The target is phosphoserine phosphatase from Thermus thermophilus.

Target sequence: MKLLLLDLDDTLLQDLPVSRAVLEDLGRKAGVEGFFARVKARAEALFREAPFYPWAEAIGHSALEALWARYSTPGLEALAAWAGPFRERVFREALEEAGGAPERARELAEAFFRERRRYPLYPEAEAFLAEARRRGLALALLTNGVPDLQREKLVGAGLAHHFSLVLISGEVGIGKPDPRLFRMALCAFGVAPEEAAMVGDNPQKDVRGARLAGVRAVWVDRGLRPEDPEASPDLRVGDLREVFLAEAL

Starting minibinder sequence: MSEKLEERLRRRHERQPERPPPAGGVFYVLVRNRETGEERAMRYDEYRAVFLAYEIVDFGSLPEDEE

Structure prediction before any mutation:
Amino acid sequence: MKLLLLDLDDTLLQDLPVSRAVLEDLGRKAGVEGFFARVKARAEALFREAPFYPWAEAIGHSALEALWARYSTPGLEALAAWAGPFRERVFREALEEAGGAPERARELAEAFFRERRRYPLYPEAEAFLAEARRRGLALALLTNGVPDLQREKLVGAGLAHHFSLVLISGEVGIGKPDPRLFRMALCAFGVAPEEAAMVGDNPQKDVRGARLAGVRAVWVDRGLRPEDPEASPDLRVGDLREVFLAEAL
Amino acid sequence: MSEKLEERLRRRHERQPERPPPAGGVFYVLVRNRETGEERAMRYDEYRAVFLAYEIVDFGSLPEDEE
């Protein structure tokens, strides 16, 4: 084993739990229940109608991320202009469904945009990265999303210095599970697929992509994603501390 | 195809690569200009600055000392 390919969101840093916590807090302020689930469902439905949706789907940029991405990467100005109206509509429809006050939509959308910008690590993430380096493994990050947002997370979490290569799907033009993204990392390090392992929390992206590329797949089951019978991992762990204990690498 | 990419990468390597990758050599991409269809090799770091104008059609890595 010479190379680890690492996912970012909900593998190293907490992504979905932070979005849930911020939205549930905003729901309490608005006097409504189930606000995370309602906002997520409305964001997903409206995002599928966006003119950029085929591109967003191809790079794995999510509707929840669209609620707080700055879209500051040069060339994304149309998305930046689209985002405010999209967010206001998502929050307005979520409030209407919940019996809340739709006139608070802009306030709550802006609050989410500001308050979501936190990048807590999973507790074992730094120790895991240190152990990988102690074992002499090279580290590459393979993350789906828009470039400015994924770099904001990487820098804000203090993780950037760990990786010799960062492949962001929005820069490459293709996302996980497309095996080409994995093969680019293998090529960059000059390693065979059997000399690398992918560690990620999303079976449909990380495990499936690794399988398609002939790379060993480690699923970190954070309890946030359902099992996928068509994306069988070589190893399933409950957190990153277990990755090196199983000796599957 | 592989020989074509290797030749293009060697020519760019001779121009003093800006950021060598760790351990494996210089990571390059073969890109196509979306407007003109012209193909050229770039270092991945160079590509990142212009990724909206180009699409990646192939990629390669060459040892920095390879002649």

All structures and outcomes here are computed predictions, and none has been checked by experiment.

## Variant 1: P22Y

Binder loop residue P22 rests against target F189. Replacing it with tyrosine leaves predicted binding essentially unchanged, so the starting design remains the baseline. Y22 reaches target S164 and L165, while binder A23 and G24 take over at F189, which may even out the exchange.

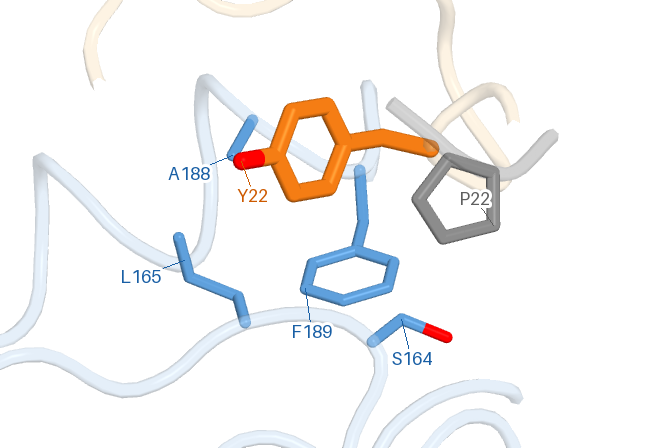
P22Y near target S164, L165, A188 and F189, with the old side chain gray, the new one orange and target residues blue. Each close-up shows one of several predicted models, with close polar atoms joined by dashes; the text goes by what most predictions agree on, which may be fewer bonds.

## Variant 2: R8K

R8, in the binder's first helix, has no lasting contact with the target. By the model, the lysine variant is about as likely to bind, and the baseline stays. The pose shifts, but K8 is also unengaged. Keeping the charge at a position outside the interface probably matters little.

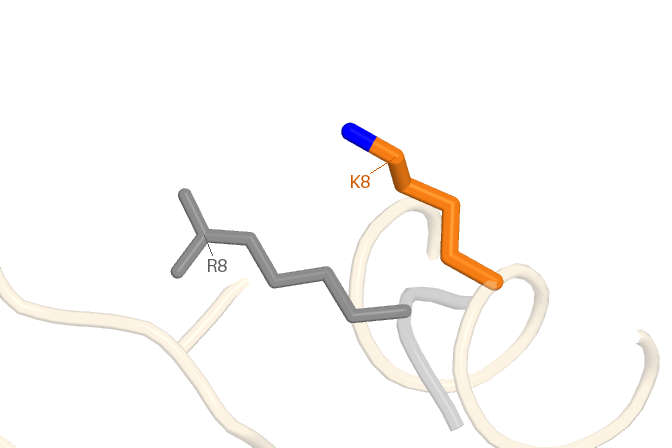
R8K, with the old binder overlaid on the new pose and no target residue near enough to draw.

## Variant 3: E46D

E46 lies in the binder's second helix and has no consistent target partner. Shortening it to aspartate is predicted to boost binding, and this variant becomes the baseline. D46 has no partner either, but the pose shifts: binder G25 and V26 form backbone hydrogen bonds with target A188, and binder F27 reaches target L167. The benefit seems indirect, perhaps arising from this new seating.

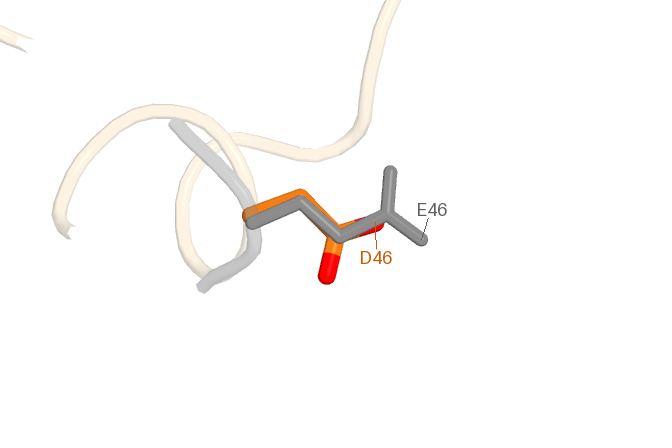
E46D, with no target residue close enough to show.

## Variant 4: Y47K

Y47, in the binder's second helix, hydrogen-bonds to the backbone of target E171. Lysine here makes a far poorer predicted binder and is discarded. The model cannot place this variant reliably, so there are no new contacts to read. Although a positive charge might seem suited to a nearby glutamate, flexible lysine probably cannot replace a rigid ring that presents a hydroxyl to the backbone.

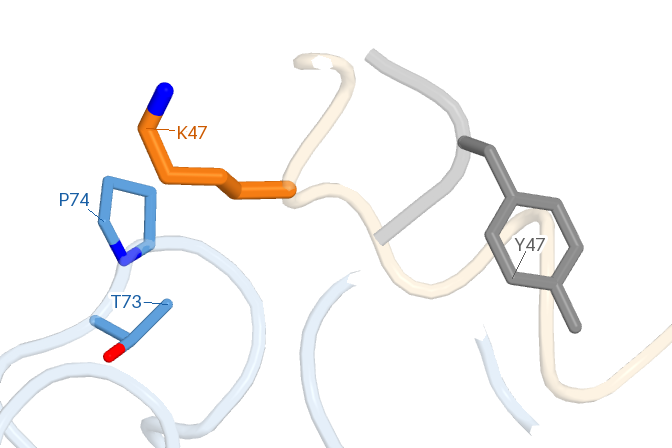
Y47K with target T73 and P74, the old binder overlaid on the new pose.

## Variant 5: P22Y/F27L/L52M

In the baseline, binder P22 has no regular partner, F27 on the first strand lies against target L165, L167, M184 and A188, and L52 in the second helix meets target G75. Together the mutations are predicted to diminish binding, and the baseline holds.

Y22 only grazes the target, and M52 adds target L76. L27 keeps just A188, and the backbone bonds from binder G25 and V26 disappear. Losing the ring's broad hydrophobic coverage is a plausible cause, though this variant cannot separate the mutations.

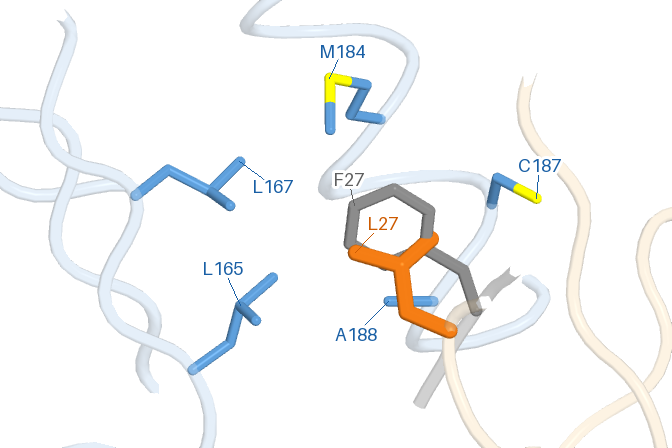
F27L with target L165, L167, M184, C187 and A188.

## Variant 6: F27L

Binder F27, which spans target L165, L167, M184 and A188, now changes alone. The variant is less likely to bind, by the model, and is set aside. L27 again retains only A188, and binder G25 and V26 lose their backbone bonds. F27L is thus enough to cause these losses, probably because leucine is too small to span the patch.

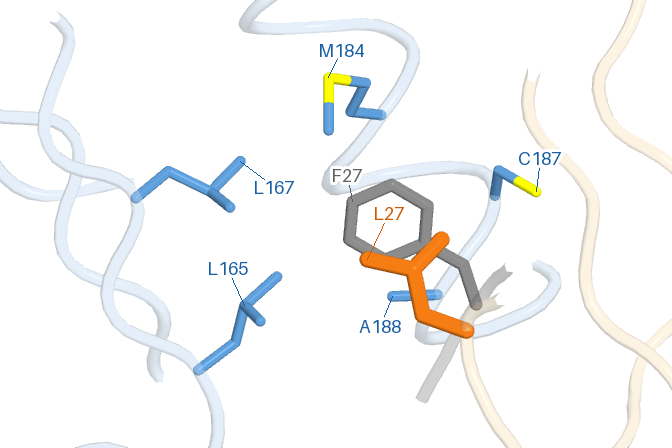
The single mutation F27L beside target L165, L167, M184, C187 and A188.

## Variant 7: L52D

Binder L52 sits against G75 in a target loop. Aspartate is predicted to diminish binding, so the baseline keeps leucine. D52 touches target P74 instead. Binder E18 gains a salt bridge to target R183, but the backbone bonds to target A188 are lost. A short, charged side chain likely suits this uncharged stretch of loop less than a hydrophobic one does.

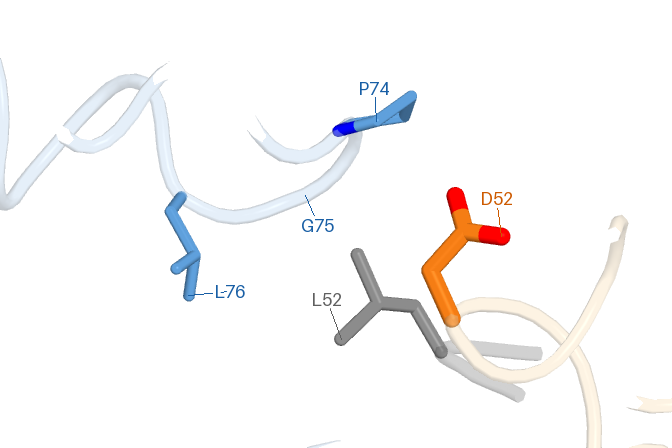
L52D beside target P74, G75 and L76.

## Variant 8: F27L/L52M/G60V

Binder F27 covers the target's hydrophobic patch, L52 meets target G75, and G60 on the third strand brushes target C187. The combination is a poorer predicted binder and is not kept. M52 and V60 roughly reproduce the old contacts, while L27 holds only A188 and the backbone bonds there vanish. The resemblance to variant 6 suggests that the other mutations fail to offset F27L.

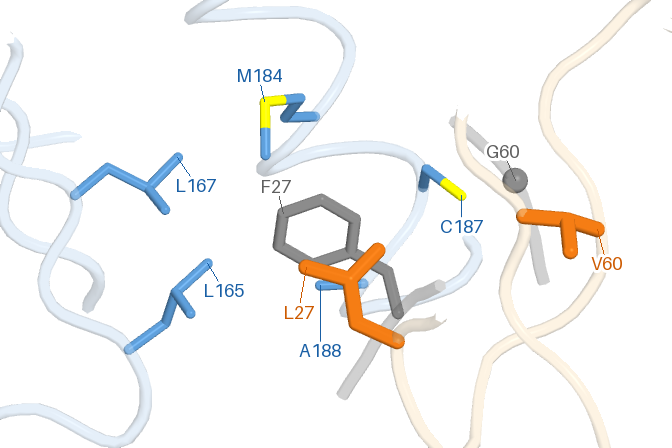
F27L and G60V with target L165, L167, M184, C187 and A188.

## Variant 9: P17S/P22Y/F27L/L52M

Binder loop prolines P17 and P22 have no stable target contacts, while F27 covers the hydrophobic patch and L52 meets target G75. By the model, this variant is slightly more likely to bind, and all four mutations enter the baseline.

Y22 and L27 both touch target C187, with L27 retaining A188 and M52 staying on G75. Binder S61 hydrogen-bonds to the C187 backbone, binder Y44 reaches target M184, and binder G25 keeps its backbone bond although V26 does not. Only P17S separates this from variant 5, so serine helps in this background. Since S17 does not engage the target, it may act by letting the loop bend more freely.

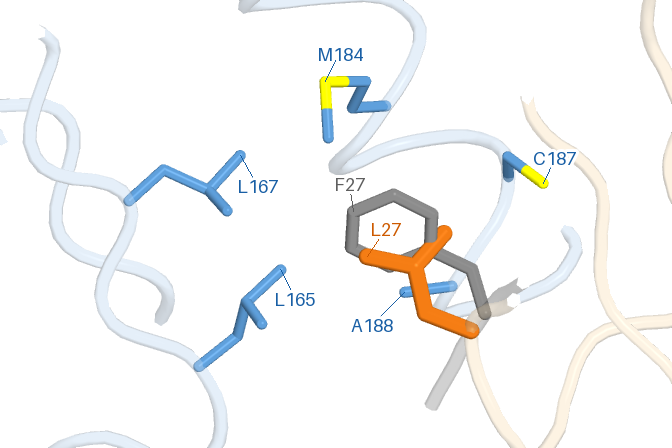
F27L in variant 9, with target L165, L167, M184, C187 and A188.

## Variant 10: S17P/Y22P/L27F

These reversions affect binder S17, which is unengaged, Y22 on target C187, and L27 on target C187 and A188. Predicted binding is about level, and the baseline is retained. F27 recovers its broad patch, and in a shifted pose P22 meets target L137 and A138 while the binder's first helix reaches target L245 and E247. Binder R48 loses its salt bridge to target E171, and binder S61 its hydrogen bond. The gains and losses may roughly cancel.

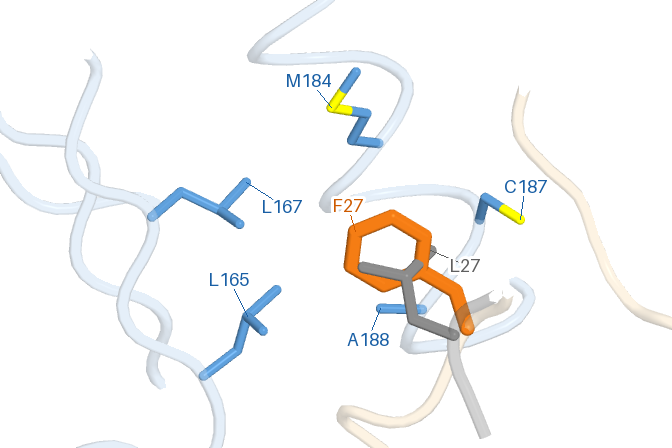
L27F with target L165, L167, M184, C187 and A188.

## Variant 11: R12Y/Y22P/D46E

Of binder R12, Y22 and D46, only Y22 consistently touches the target, at C187. Changing all three yields a poorer predicted binder, which is dropped. None of the new residues engages the target, and the binder's R48 salt bridge and S61 hydrogen bond are lost. Removing the tyrosine at 22 or undoing E46D could be responsible, but R12Y cannot be excluded.

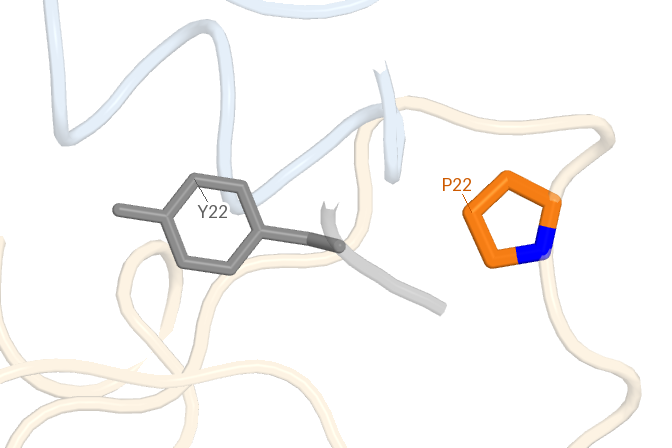
Y22P, with the old binder superimposed on the new pose and no target residue within drawing range.

## Variant 12: A49D/E55Y/G60V/E67D

Binder A49 in the second helix, E55 in the third strand and terminal E67 lack regular target partners, and G60 skims target C187. The set is predicted to diminish binding and is not carried forward. The new side chains are no more engaged than the old. Binder Y22 gains contact with target L186, while binder G25 and S61 lose their hydrogen bonds. Those losses may matter, but the contacts do not show which mutation causes them.

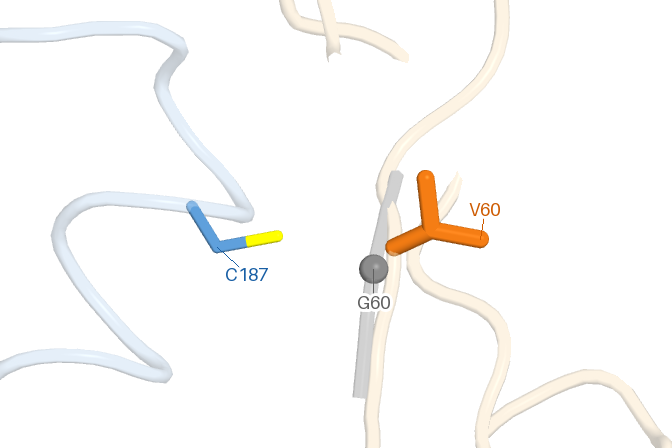
G60V next to target C187.

## Variant 13: P20R/A23P/Y44F/Y47K

In the binder's loop, P20 is unengaged and A23 grazes target G190. Binder Y44 lies against target L167, V172 and M184, and Y47 touches target E171 and bonds to its backbone. The variant is far less likely to bind, by the model, and the baseline stands. No dependable bound arrangement emerges. Y47K is the likeliest cause, since it does the same alone, and the other mutations cannot be judged separately.

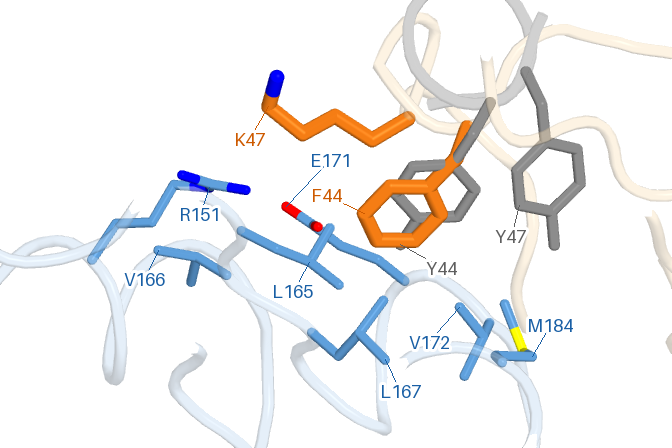
Y44F and Y47K with target R151, L165, V166, L167, E171, V172 and M184.

## Variant 14: L9I/A41W/G60V

Binder L9 in the first helix and A41 in the second strand have no persistent target contact, while G60 lightly touches target C187. These mutations are predicted to boost binding and join the baseline.

I9 and W41 remain unengaged, and V60 still only brushes C187. Elsewhere, binder Y22, R48 and M52 gain packing with target L186, E171 and L76, respectively. A subtle adjustment of the fold is possible, but the mutated residues' contacts do not explain the gain. No single mutation can be credited, and G60V also occurs in poorer variants.

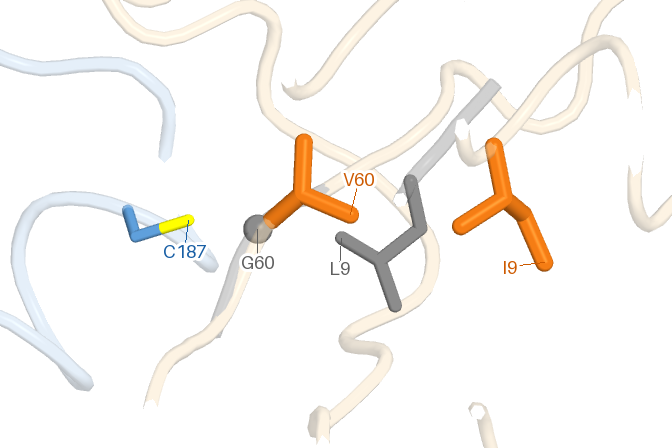
G60V and L9I, with target C187.

## Final design

Variant 14 is the best overall and a far better predicted binder than the start, though the model has only moderate confidence in its interface. It carries L9I/P17S/P22Y/F27L/A41W/E46D/L52M/G60V.

Final sequence: MSEKLEERIRRRHERQSERPPYAGGVLYVLVRNRETGEERWMRYDDYRAVFMAYEIVDFVSLPEDEE

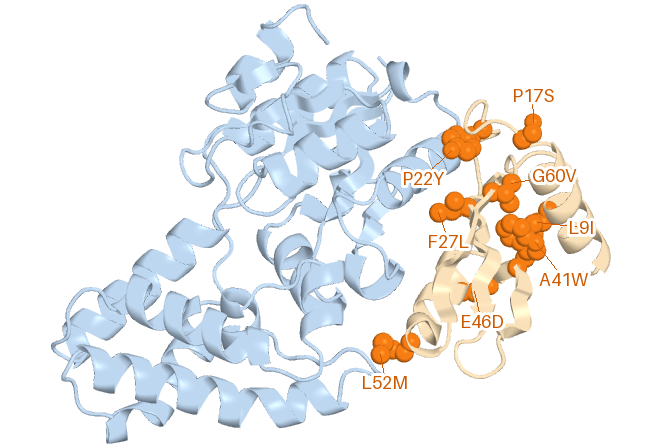
The whole final complex, with the target pale blue, the binder pale orange and side chains that differ from the start as orange spheres.

## What the predictions favor

The predictions favor aromatic and other hydrophobic side chains, supported by hydrogen bonds to the target's backbone. Around target E171 and V172, the binder supplies Y44, Y47, R48, F51 and I56. Along the target helix from R183 to A188, it supplies Y22, L27 and F59, with hydrogen bonds from G25 and S61. Several of these positions are never mutated, so their roles rest on modelled contacts alone.

On the binder, the model favors keeping tyrosine at 47 and a hydrophobic leucine or methionine at 52, facing target G75. Position 27 prefers phenylalanine while P17 is present, and leucine is accommodated alongside S17, Y22 and M52. Residues outside the interface also count, with aspartate preferred to glutamate at 46. The changes to avoid are lysine at 47, aspartate at 52, and F27L on its own.